Researcher: The target is a RelE/StbE family mRNA interferase toxin from a type II toxin-antitoxin system of Epsilonproteobacteria: MLDIAIHKTFTKDVKKAKLNPTNSAKLFMYISLLLNGEELPSQSKDHDLTGTYQDTREFHISGDLLVVYRIEENTLELLRLGTHSQLFK

The starting binder is a 123-residue nanobody: QWQLVESGGGLVQAGGSLRLSCTASGFAVGEAFVGWYRQTAGNEREWVAFINVDNPILYADSVKGRFTISRDNAKNTVYLQMNSLKPEDTAVYYCAADDAESEVIYINNMAYWGQGTPVTVSS

Modelled complex:
């Protein structure tokens, strides 16, 4: 199981997003899968990012709501949460 | 000085319930990241549940649906309600906290730790 690092930016993003219970449950389910080294469901569209967020990955909680993360040195780093336009200007 | 004190541990039969408390002094639990951990003999301490300042709440898969973390800011206390206990839940339970203003919080290396409260679940 990976270690977890929670970045302050992620904490602030979560506060701003005001996740409903359904999205909160998906967030935790997907984080749990990543911690155990398991693949995310296909609907999460988990993939590598390019450009500004090189060396990171994203998955979708819902259509427009996504999480940016990185796995490095046996650690899952939670970096950002938000819509594509909020995160990729 | 920042201190955390766990209480509520003990001996319980499988299928039973316990509520652990983590009372803080020197800081407000409502302004901190607080988590519960457990450690069995000969093993590394493992993360169990985590509560953020506003949300979200995280649970390890092994306890999901059985354990509930909650916070009472007026009592400066974080709780772990443990239901449907199993013998494999036997461990020393610790609470830990970190400042919400930290740039990065490493769940396996939190800044402040309690001394632990033992829980034994008999078969």
């Amino acid at each position: 199981m990976l270690d977890i690092a929670i970045h302050k930016t992620f904490t602030k993003d979560v506060k701003k997003a005001k996740l409903n219970p359904t999205n909160s449950a998906k967030l935790f389910m997907y984080i749990s899968l990543l911690l155990n080294g398991e693949e995310l469901p296909s609907q999460s569209k988990d993939h590598d990012l390019t450009g500004t967020y090189q060396d990171t990955r994203e998955f979708h909680i819902s259509g427009d709501l996504l999480v940016v993360y990185r796995i490095e040195e046996n650690t899952l780093e939670l970096l950002r949460l938000g819509t594509h336009s909020q995160l990729f200007k | 000085q920042w201190q955390l004190v766990e209480s509520g541990g003990g001996l319980v039969q499988a299928g039973g319930s316990l509520r652990l408390s983590c009372t803080a002094s020197g800081f407000a639990v409502g302004e901190a990241f607080v988590g519960w951990y457990r450690q069995t003999a000969g093993n590394e301490r493992e993360w169990v549940a985590f509560i953020n300042v506003d949300n979200p709440i995280l649970y390890a898969d092994s306890v999901k649906g059985r354990f509930t973390i909650s916070r009472d800011n007026a009592k400066n206390t974080v709780y772990l309600q443990m239901n449907s206990l199993k013998p494999e839940d036997t461990a020393v339970y610790y609470c830990a906290a970190d400042d919400a203003e930290s740039e990065v919080i490493y769940i396996n290396n939190m800044a402040y730790w309690g001394q632990g409260t033992p829980v034994t679940v008999s078969s």

Where do they meet?

Modeller: The binder's CDR3 pairs with a target strand through backbone hydrogen bonds to Ile4, Ile6 and the nearby Lys8. CDR2 lies against target helices carrying Val14, Lys15 and Phe28. Numbering is sequential along each chain, with no antibody scheme. All structures and outcomes here are computed predictions, and real binding may differ.

Researcher: What does P56D+I105L do to the binder?

Modeller: Predicted affinity decreases sharply, so the start remains the running best. Pro56 touches target Val14 and Phe28, and Ile105 pairs with target Ile6, but the mutant cannot be placed reliably. A charge among hydrophobic helix residues may be costly, though either mutation could be responsible.

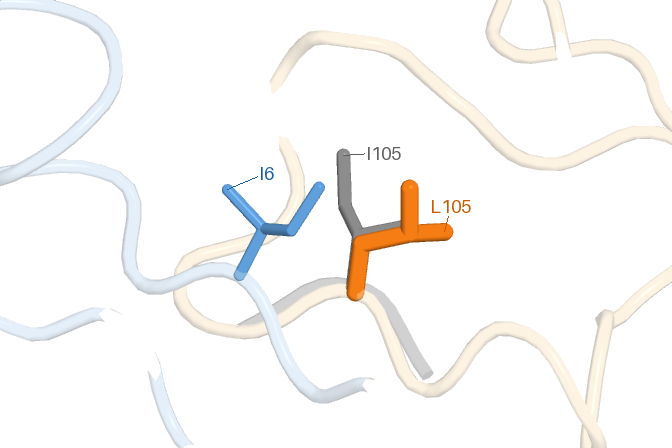
I105L beside target Ile6, with the old side chain gray, the new one orange and the target blue. These views use one predicted model apiece and draw its polar contacts as dashes; the discussion ignores those that don't recur across predictions.

Researcher: And P56F?

Modeller: It is a better predicted binder and becomes the running best. Phe56 keeps proline's contact with target Val14 and exchanges Phe28 for Phe10 and Leu27. The larger ring probably fills the hydrophobic space between the helices more fully.

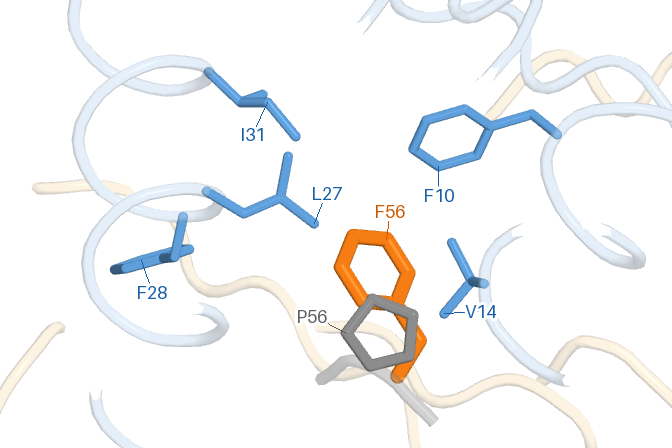
P56F among target Phe10, Val14, Leu27, Phe28 and Ile31.

Researcher: What about D54S+Y59I?

Modeller: Predicted affinity is about the same, and neither mutation is kept. Ser54 still lies against target Lys15 but lacks aspartate's hydrogen bond to that residue's backbone. Ile59 touches target Phe28 as tyrosine does. Neither that bond nor the ring seems essential, unless their effects cancel.

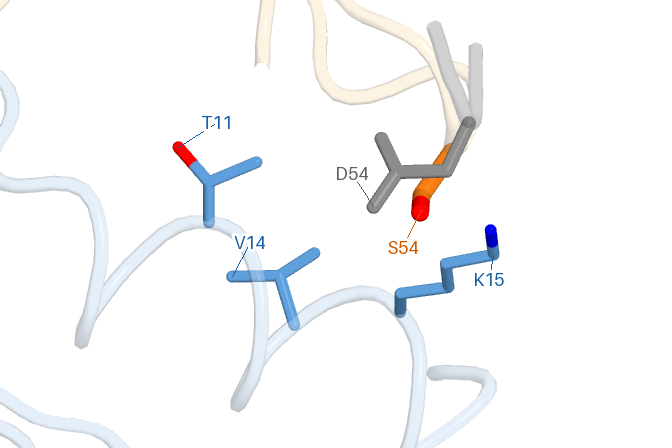
D54S near target Thr11, Val14 and Lys15.

Researcher: How does F56I+E101N compare?

Modeller: This mutant is a poorer predicted binder and is dropped. Ile56 reaches target Val14 and Leu27 but misses Phe10. In CDR3, neutral Asn101 gives up the salt bridge to target Lys8, and framework Trp47 also leaves target Ile4. The cost cannot be assigned to one mutation.

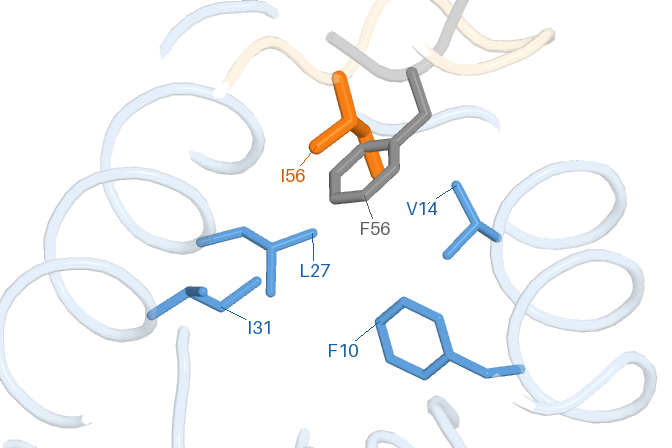
F56I among target Phe10, Val14, Leu27 and Ile31.

Researcher: And E101L+Y106D?

Modeller: Predicted affinity decreases greatly, so the running best stands. No dependable pose emerges. Leucine cannot replace Glu101's salt bridge to target Lys8, while Asp106 removes the ring resting on target Ala5 and may be repelled by target Asp3. Either could contribute.

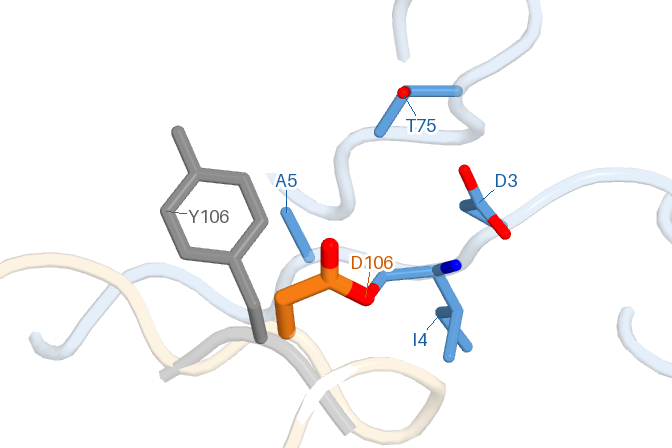
Y106D beside target Asp3, Ile4, Ala5 and Thr75.

Researcher: What happens with V104N?

Modeller: It makes a far poorer predicted binder and is discarded. Val104 in CDR3 covers target Ala5 and His7, whereas the mutant has no trustworthy placement. Valine's branched, nonpolar side chain suits a strand, and polar asparagine plausibly undermines both the packing and the backbone pairing.

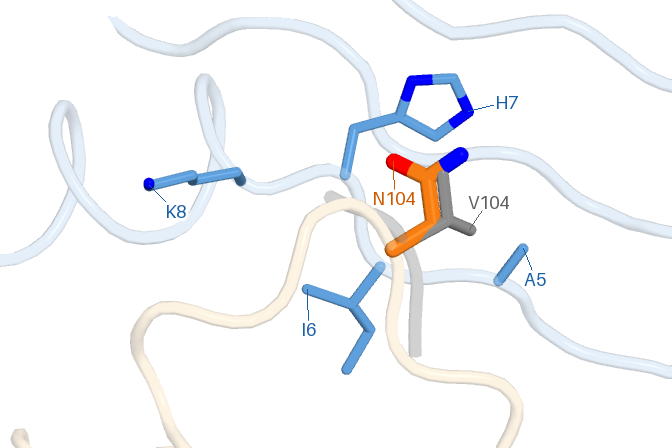
V104N alongside target Ala5, Ile6, His7 and Lys8.

Researcher: What about L58Q in CDR2?

Modeller: Predicted affinity increases, and Gln58 is carried forward. It preserves leucine's contacts with target Phe28 and Ile31 and adds a hydrogen bond to the Phe28 backbone, a likely source of the gain. Around it, binder Phe50 reaches target Ile4, Phe56 reaches target Ile6, and Asn52 hydrogen-bonds to target Thr11. Binder Phe33 and Asn108 lose their packing against target Thr11 and Asp3, respectively.

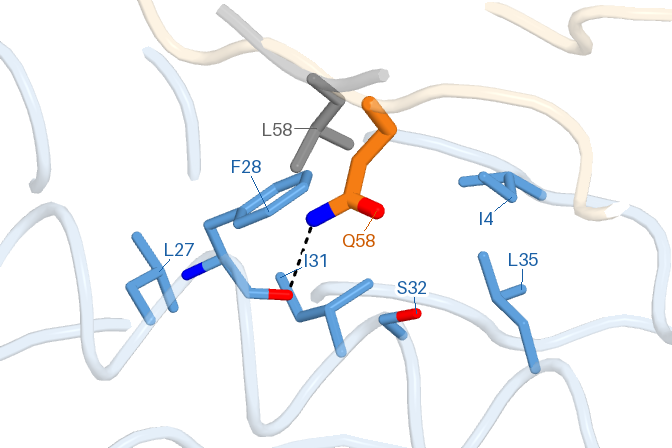
L58Q with target Leu27, Phe28, Ile31 and Ser32 among its neighbours.

Researcher: And Q58Y at the same position?

Modeller: Predicted affinity decreases, so glutamine stays. Tyrosine touches target Ile6 and Phe28 but gives up Ile31 and the backbone hydrogen bond. The three neighbouring contacts gained with glutamine also vanish. Others form, including binder Ile107 against target Ile6, but apparently do not compensate.

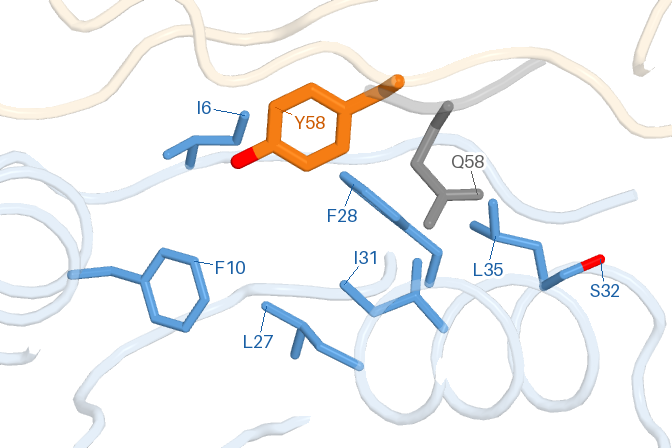
Q58Y amid target residues including Ile6, Phe28 and Ile31.

Researcher: How does V104I fare?

Modeller: Predicted affinity is essentially unchanged, and valine is retained. Both side chains rest against target His7, although binder Phe56 loses target Ile6 in the mutant. Isoleucine shares valine's branching and nonpolar character, which may explain the tolerance.

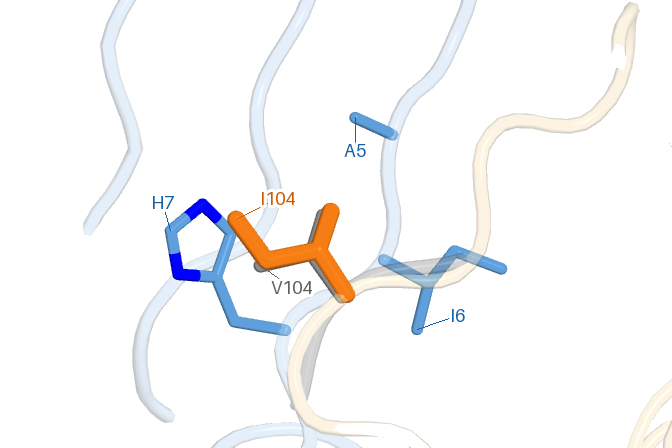
V104I alongside target Ala5, Ile6 and His7.

Researcher: What does S102K do?

Modeller: It gives a better predicted binder, the new running best. Serine and lysine alike only graze target Lys8 from this CDR3 position, and framework Lys64 loses a hydrogen bond to target Ser32. The contacts do not explain the gain.

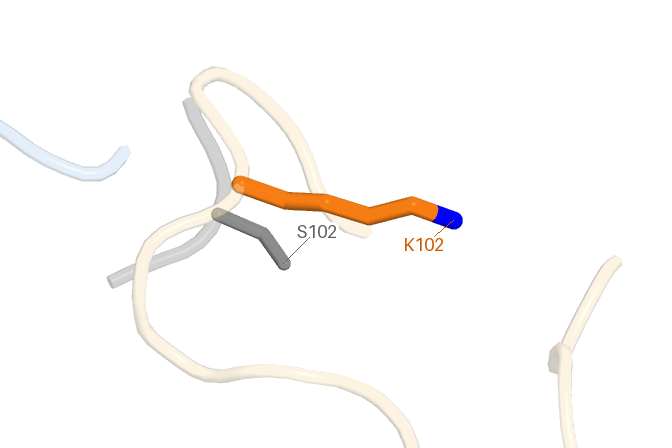
S102K, with no target residue close enough to be drawn.

Researcher: And F33L+D54G?

Modeller: Predicted affinity increases, and both mutations are kept. Leu33 in CDR1 touches target Ile6 as phenylalanine does. Gly54 sheds most of aspartate's contact with target Thr11, Val14 and Lys15, while binder Val53 now settles against Thr11 and Lys15. Glycine's small size and flexibility may let its neighbour approach, but neither mutation is isolated.

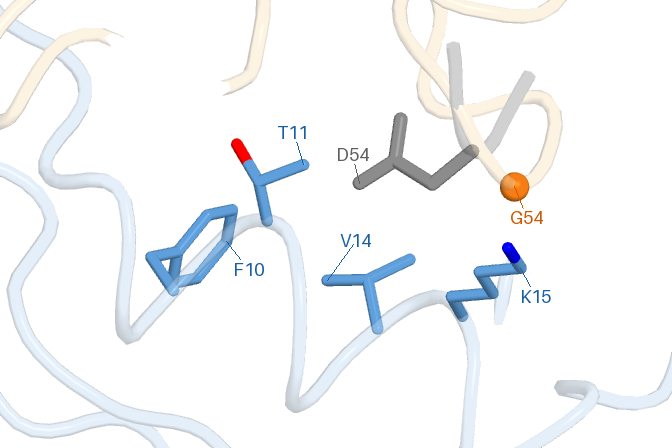
D54G near target Phe10, Thr11, Val14 and Lys15.

Researcher: What about Q58R?

Modeller: The result is a poorer predicted binder, so Gln58 remains. Arginine still lies against target Phe28 and Ile31 but lacks the backbone hydrogen bond. Binder Trp47 also loses target Met1, and Phe50 loses target Ile4. Leucine, tyrosine and arginine all miss that bond, suggesting that glutamine's amide has the reach and geometry this spot favors.

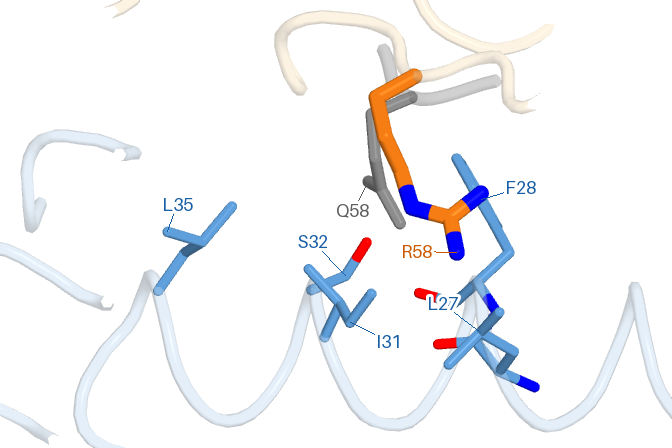
Q58R beside target Leu27, Phe28, Ile31, Ser32 and Leu35.

Researcher: How does N108I compare?

Modeller: Predicted affinity decreases steeply, and the mutation is dropped. Asn108 hydrogen-bonds to target Asp3 at one end of the paired strand, while the mutant yields no reliable complex. Isoleucine's side chain cannot donate that bond and would probably leave the carboxylate facing a nonpolar group.

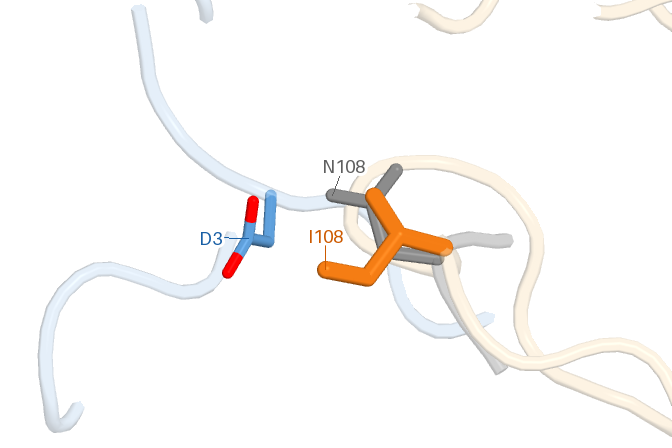
N108I laid onto the earlier design's pose, beside target Asp3.

Researcher: And V104H?

Modeller: It is a poorer predicted binder, so valine stays. Histidine still touches target His7, and binder Asn108 even gains packing against target Asp3, so the contacts offer little explanation. Together with asparagine and isoleucine, it suggests a preference here for branched, nonpolar side chains.

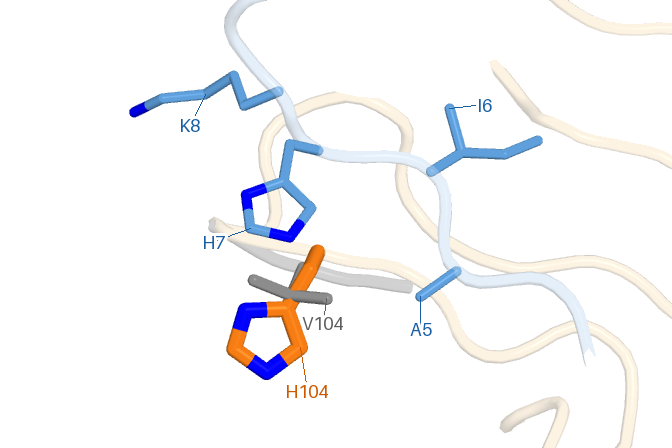
V104H alongside target Ala5, Ile6, His7 and Lys8.

Researcher: What happens with E101D?

Modeller: Predicted affinity holds roughly steady, and glutamate is retained. The shorter aspartate scarcely reaches target Lys8, losing the salt bridge, and binder Val53 leaves target Thr11. The bridge looks dispensable, at least while the negative charge remains.

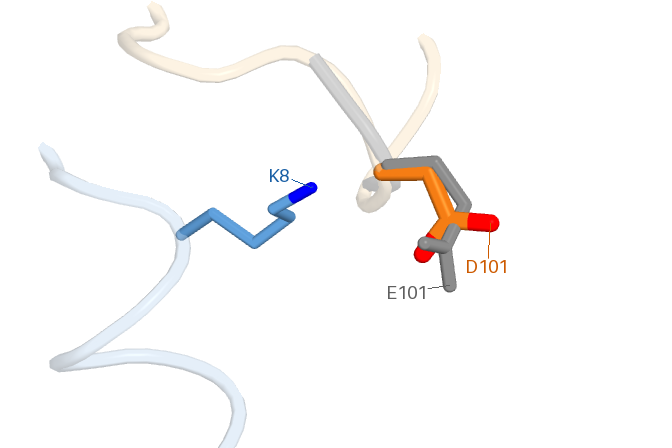
E101D near target Lys8.

Researcher: And F56M?

Modeller: It is a comparable predicted binder and is not adopted. Phe56 now touches target Ile6, Phe10, Leu27, Ile31 and Leu78. Methionine keeps only Phe10, and binder Trp47 loses target Ile4. Why this costs so little is unclear, though reaching Phe10, which proline and isoleucine miss, may matter most.

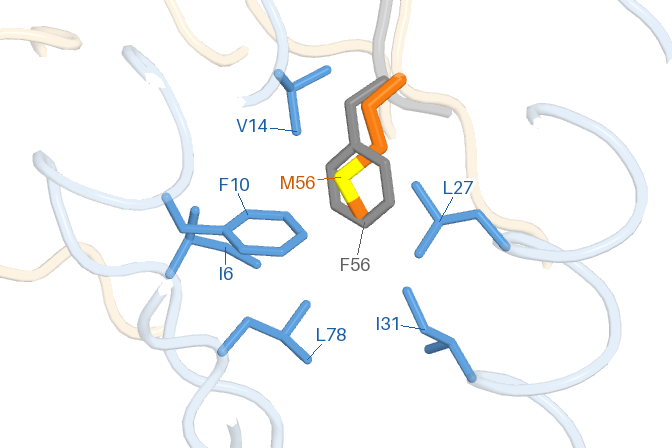
F56M among target Ile6, Phe10, Val14, Leu27, Ile31 and Leu78.

Researcher: Which design is best overall?

Modeller: The one carrying F33L+D54G+P56F+L58Q+S102K, a far better predicted binder than the start, with a confidently modelled interface: QWQLVESGGGLVQAGGSLRLSCTASGFAVGEALVGWYRQTAGNEREWVAFINVGNFIQYADSVKGRFTISRDNAKNTVYLQMNSLKPEDTAVYYCAADDAEKEVIYINNMAYWGQGTPVTVSS

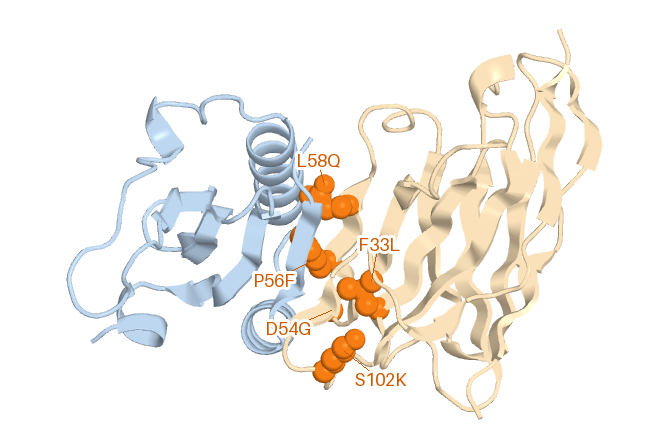
The whole final complex, with the target pale blue, the binder pale orange and side chains that differ from the start as orange spheres.

Researcher: What does this target want from a binder?

Modeller: The predictions favor a CDR3 whose residues 103, 105 and 107 pair with the target backbone, with valine or isoleucine at 104 over target His7 and asparagine at 108 bonding to target Asp3. In CDR2, they favor a long hydrophobic side chain at 56, phenylalanine or methionine, reaching target Phe10, and glutamine at 58 bonding to the backbone of target Phe28. Binder Leu33 and Gly54 are favored as a pair, and Lys102 for no evident structural reason.

They disfavor asparagine or histidine at 104, isoleucine at 108, and leucine, tyrosine or arginine at 58. Aspartate at 56 or 106 also looks risky, though each appears only alongside another mutation.